A loop histidine is the landmark of this site on the target, an integron gene cassette protein from Corallococcus. The starting design, a 93-residue minibinder, rests against it and also pairs its last strand with a strand near the target's C-terminus. All structures and outcomes here are computed predictions, and none is an experimental measurement.

Target sequence: MAVYSVAHLGGEFEQGPLSDIFDKLWRELECSDGEHQTVSVKHETEWCLSLYPSGRLVWENVEEDVAPRHMMGVSRETVMALWTALSEGNLSLIDQQPWGSGYGRDVIVIRDGQDAQ

Starting binder: SKLERLYRRIEEDKKGLFPRVVVIVAPPGEEESDAPLVIYINKPRISKKGRYIIPLTVKAKRLSEENRDLIVNALREIVSDFKGIELIVFFEQ

The two are predicted to dock like this:
């Protein structure tokens, strides 16, 4: 069993393992106003699955120099399965999903062009 | 702080880079505006290396390609003066 944390719709974090937490995250998102808010599950390795109101699921690790990946229109069943896999440390199952690159077509990422080196 | 300077740069728009837009720096769900074009600056995430990842929502009743480009270019110019900033900009109806 892996150590993981969750981020609630309002940004509050909780450390896992937690009973029924994935269903709670889903319900929080269902009640959101449809803005930019997300809920997420993050493994101790900093790999993170974030779910957006649109059904966009983002697979990313902000501590690694890797591009984020995404899927659109992801069902509740798929999200629950992938969050469960992440909470169990099954990163290879998640990597095997049919990810598209980036955050999606309707999202612009602006990063400073300078490195702190 | 760096975030305070960034948000001030966006809000003040001294160079007139943004089209007519209302900028709101607020936690999710605490403040709404009926203005036709609004930029919401949401709670940042901070990486262990100190990089700020800041979600922005540009909410518009109707958003032209021209206005989208102007907003993106303005944000890009502002961010170019900072280090360790990443904006994730969501455009919504």
């Amino acid at each position: 069993m892996a150590v993981y944390s969750v981020a609630h719709l309002g940004g509050e974090f909780e450390q896992g393992p937690l009973s029924d937490i994935f269903d709670k995250l889903w319900r929080e998102l269902e009640c959101s106003d449809g803005e930019h808010q997300t809920v997420s599950v993050k493994h101790e390795t900093e790999w993170c699955l974030s779910l957006y109101p649109s059904g966009r699921l983002v697979w990313e690790n902000v501590e690694e120099d890797v591009a984020p990946r995404h899927m659109m229109g992801v069902s509740r069943e798929t999200v629950m399965a992938l969050w469960t896999a992440l909470s169990e440390g099954n990163l290879s199952l998640i990597d095997q999903q049919p990810w598209g690159s980036g955050y999606g077509r309707d999202v612009i990422v602006i990063r400073d062009g300078q490195d702190a080196q | 702080s760096k975030l305070e300077r960034l948000y001030r740069r966006i809000e003040e728009d001294k160079k007139g880079l943004f089209p007519r837009v209302v900028v709101i720096v607020a936690p999710p769900g605490e403040e709404e505006s009926d203005a036709p074009l609004v930029i919401y600056i949401n709670k940042p995430r901070i990486s262990k290396k100190g990089r700020y990842i800041i979600p922005l929502t540009v909410k518009a009743k109707r958003l032209s390609e021209e206005n989208r480009d102007l907003i993106v270019n303005a944000l890009r110019e502002i961010v170019s003066d900072f280090k360790g900033i990443e904006l994730i900009v969501f455009f919504e109806q």

The histidine is target H36, and the pairing joins binder residues 85–89 to target residues 108–112. Each variant makes one substitution in the template, meaning the best binder so far.

## Variant 1: L87→E

Relative to the starting template, L87→E is predicted to bind worse. Binder L87, in strand 5, makes a backbone hydrogen bond with target I110, whereas the glutamate version cannot be placed reliably on the target. The leucine side chain probably supports the binder's own fold, a job poorly suited to a charge.

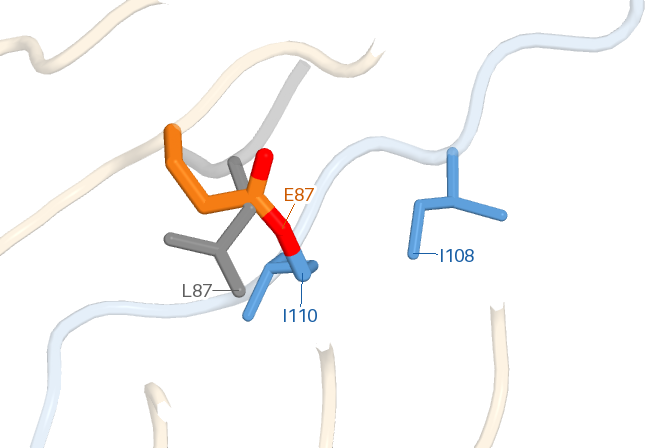
L87→E near target I108 and I110, with the old side chain gray, the new one orange and target residues blue. These views use one predicted model apiece and draw its polar contacts as dashes; only those that persist from model to model count as bonds in the text.

## Variant 2: P27→G

In the modelled complex, P27→G is a strongly affinity-enhancing change, and it becomes the template. Neither residue at this loop position keeps a steady contact with the target. Elsewhere, binder I88 gains packing against target V109 while binder F91 leaves target I108. Glycine may let the loop relax, but the contacts alone don't explain so large a gain.

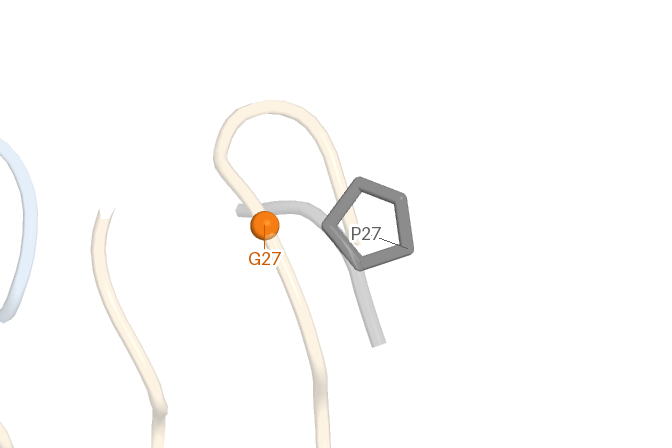
P27→G, with no target residue near enough to draw.

## Variant 3: E86→P

Think of E86→P as a large downgrade to predicted binding. Binder E86, in strand 5, lies against target V109 and R111 and forms a salt bridge with the arginine. Proline keeps only the R111 packing, and neighboring binder I85 loses its backbone bond to target D112. Removing the charge and distorting the strand probably both contribute.

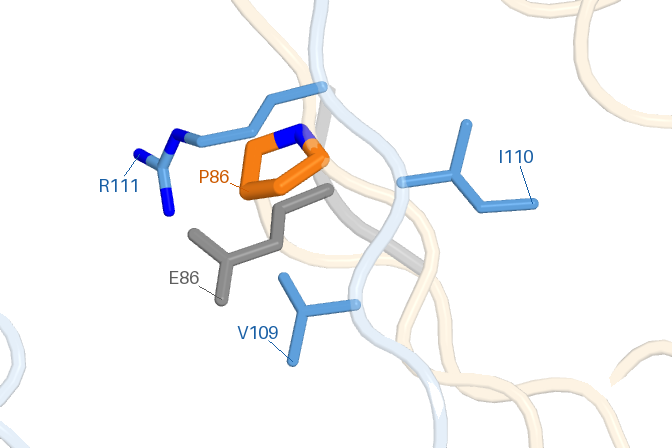
E86→P beside target V109, I110 and R111.

## Variant 4: N42→M

With N42→M, the binder is expected to hold the target more firmly, and the substitution is carried forward. The loop asparagine touches target H36 and hydrogen-bonds to its backbone. Methionine gives up that bond but reaches across target H36, Q37 and Y52, suggesting that broad nonpolar coverage is worth more here. Binder G27 also gains a backbone hydrogen bond to target Q37.

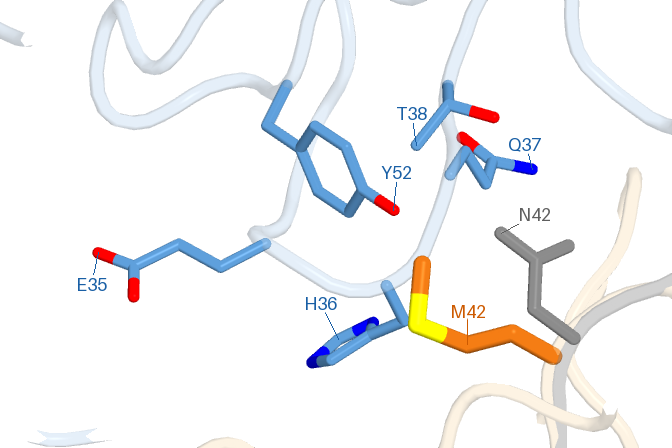
N42→M among target E35, H36, Q37, T38 and Y52.

## Variant 5: Y40→F

The Y40→F variant, modelled with the target, seems a weaker binder. Either ring in strand 2 sits against target H36, but binder E30 loses its hydrogen bond to that histidine, and binder G27 its bond to target Q37. The hydroxyl may help organize the nearby binder loop.

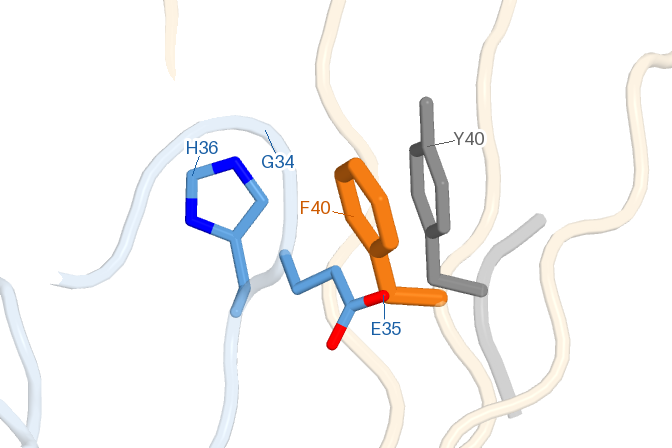
Y40→F beside target G34, E35 and H36.

## Variant 6: A26→R

Compared with the template, A26→R is predicted to bind worse. The small loop alanine tucks against target H36, while arginine finds no lasting partner. The hydrogen bonds from binder G27 and E30 go too, so the long side chain probably displaces the loop.

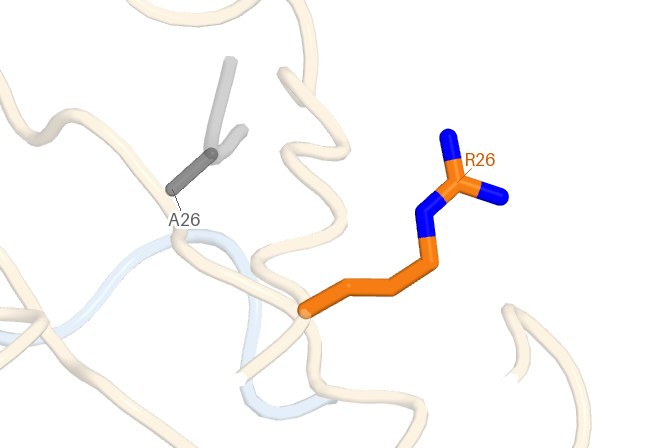
A26→R, with the old binder overlaid on the new pose and no target residue close enough to draw.

## Variant 7: K43→L

For the computed complex, K43→L is a sharply affinity-reducing change. Binder K43 sits in a loop against target G11, and with leucine no dependable binding arrangement emerges. A glycine offers mostly backbone, which may suit a flexible, polar-tipped lysine better than a branched hydrocarbon.

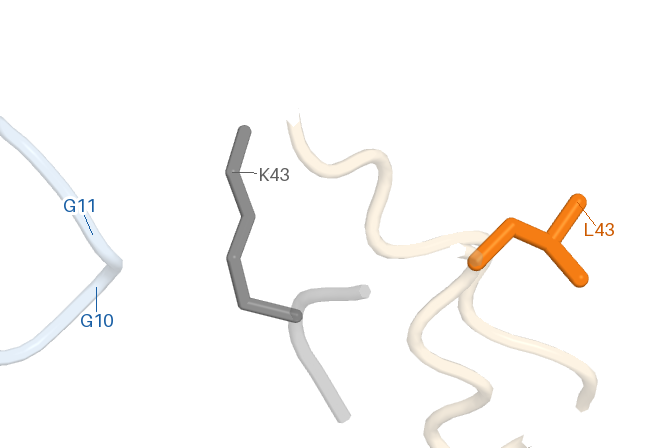
K43→L overlaid on the earlier design's pose, near target G10 and G11.

## Variant 8: E92→D

Count E92→D as a major downgrade to expected binding. Binder E92, in the C-terminal tail, lies near the like charge of target E35. Aspartate keeps that charge on a shorter side chain, yet the binder's placement becomes uncertain. The contacts don't explain such a large effect.

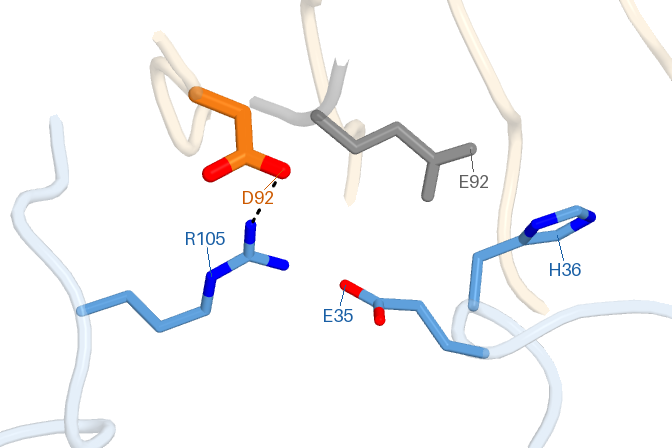
E92→D near target E35, H36 and R105.

## Variant 9: E32→S

With E32→S, the binder is predicted to grip the target far less firmly. Binder E32 only grazes target D33 and H36, and serine makes no steady contact. In the same binder loop, G27 and E30 lose their hydrogen bonds to target Q37 and H36, which points to an indirect role in positioning the loop.

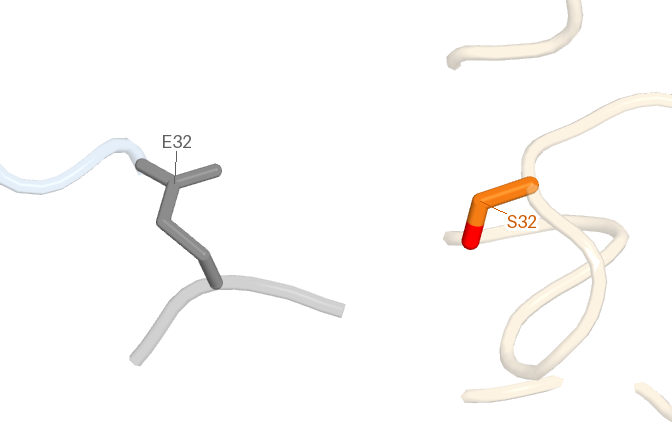
E32→S, with the old binder superimposed on the new pose and no target residue within drawing range.

## Variant 10: V89→L

Modelled in the complex, V89→L appears to give a much stronger binder, and it becomes the template. This strand 5 position keeps its backbone bond and packing with target I108, and the longer leucine also reaches target I110, plausibly filling out a hydrophobic patch.

Farther away, binder P28 gains contact with target L9, and binder E30 with target E35 and the H36 backbone. The predicted gain comes despite losing the bond from binder G27 to target Q37 and the salt bridge from binder K48 to target E46.

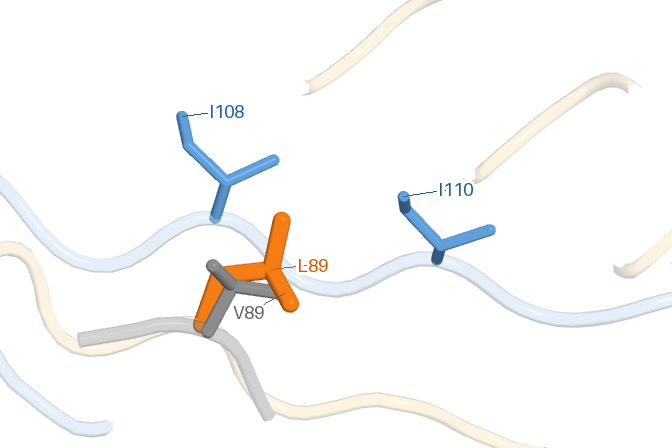
V89→L beside target I108 and I110.

## Variant 11: F82→L

Against the new template, F82→L is expected to bind worse. Binder F82, in the loop before strand 5, just brushes target D112, and leucine has no steady contact. Salt bridges appear from binder R51 and R76 to target D112 and D115, but the newly gained contacts of binder P28 and E30 disappear. The ring may matter mainly to the binder's own shape.

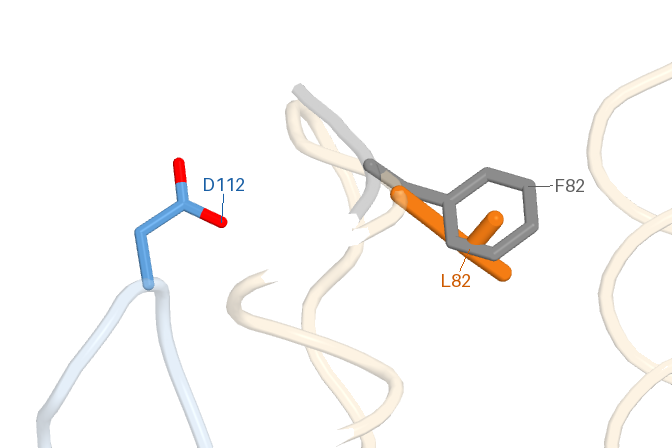
F82→L near target D112.

## Variant 12: E30→Y

In the predicted complex, E30→Y reduces affinity greatly. Binder E30 lies against target E35 and H36 and hydrogen-bonds to both the backbone and side chain of the histidine. Tyrosine keeps none of this, and binder A26 and P28 lose their packing too. The carboxylate seems to anchor the loop in a way a bulky ring cannot.

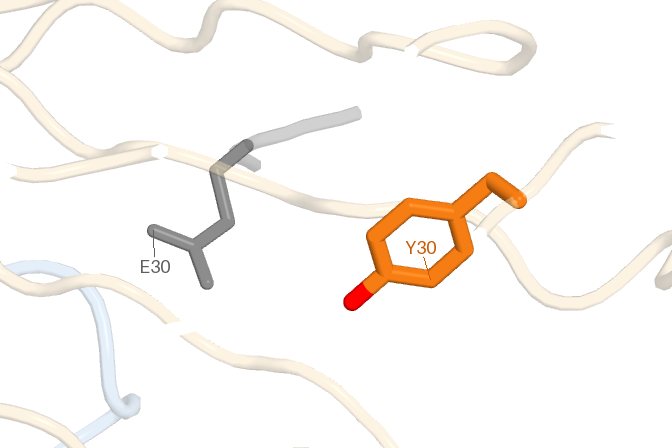
E30→Y, with the old binder laid over the new pose and no target residue near enough to show.

## Variant 13: L87→M

Think of L87→M as a steep downgrade to computed binding. The backbone bond to target I110 survives, but binder A26, P28 and E30 lose packing against target H36, L9 and E35, respectively. Since glutamate also fares poorly here, the fold may need leucine's particular shape as well as its hydrophobicity.

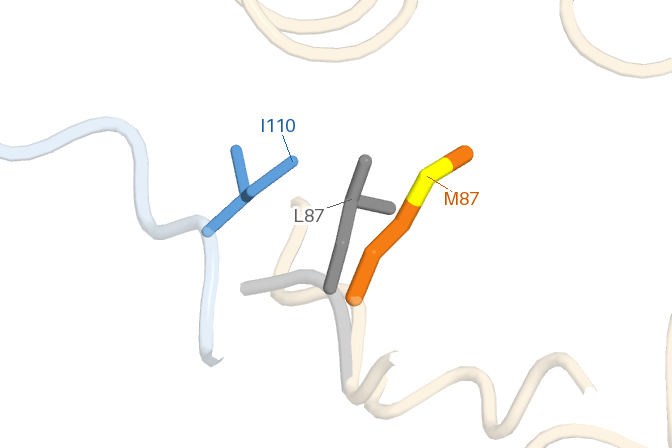
L87→M beside target I110.

## Variant 14: P28→I

With P28→I, the modelled binder holds the target much less firmly. The loop proline rests on target L9 and G10, while isoleucine settles on nothing, and binder A26 and E30 lose contacts as well. Recovering the salt bridge from binder K48 to target E46 doesn't compensate. Proline's compact, rigid ring probably sets the turn here.

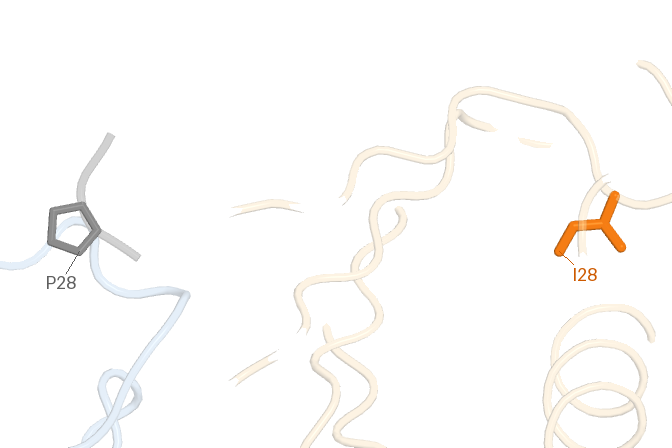
P28→I, with the old binder overlaid on the new pose and no target residue in drawing range.

## Variant 15: I53→F

The I53→F variant, as modelled, looks like a far weaker binder. Binder I53, in strand 4, meets target V62, and phenylalanine leaves no trustworthy model of the complex. Both are hydrophobic, so the likely problem is the ring's size or shape.

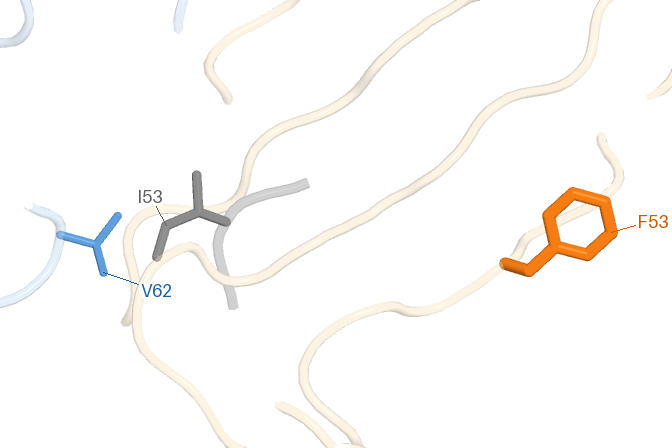
I53→F placed on the earlier design's pose, next to target V62.

## Variant 16: E92→M

Relative to the template, E92→M is predicted to bind far worse. In this template binder E92 hydrogen-bonds to target H36, and methionine instead leans on target E35. Binder F91 gains a backbone bond to target D106, but binder A26 and P28 lose their packing. Taken with the aspartate result, this suggests that the position needs both glutamate's reach and its carboxylate.

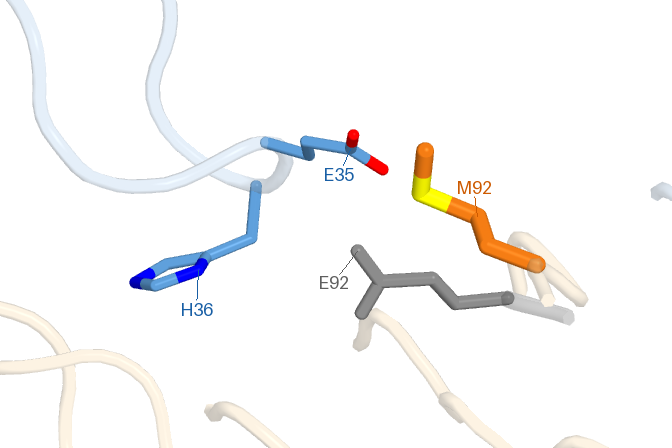
E92→M near target E35 and H36.

## What the target wants

The best design carries P27→G, N42→M and V89→L, and is predicted to bind far better than the start, with a confidently modelled interface.

Final binder: SKLERLYRRIEEDKKGLFPRVVVIVAGPGEEESDAPLVIYIMKPRISKKGRYIIPLTVKAKRLSEENRDLIVNALREIVSDFKGIELILFFEQ

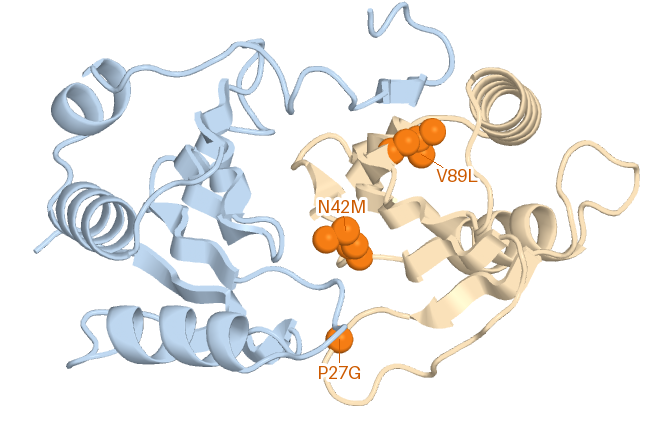
The whole final complex, with the target pale blue, the binder pale orange and side chains that differ from the start as orange spheres.

The predictions favor a binder that pairs its backbone with target I108, I110 and D112. Along that binder strand they prefer leucine at 89 to cover both isoleucines, glutamate at 86 opposite target R111, and leucine at 87, probably for internal support.

They also favor surrounding target H36 with the binder's small A26, aromatic Y40, long nonpolar M42 and hydrogen-bonding E30 and E92. Nearby, the binder does best with glycine at 27, proline at 28 against target L9 and G10, and lysine at 43 by target G11.

The changes to avoid, by these predictions, are proline in the pairing strand, extra bulk at binder positions 26, 30 and 53, and casual replacement of binder E32 or F82, which hardly contact the target. Even conservative substitutions can cost predicted affinity, often alongside lost contacts in the binder loop at 26–30, so check that loop after a change anywhere.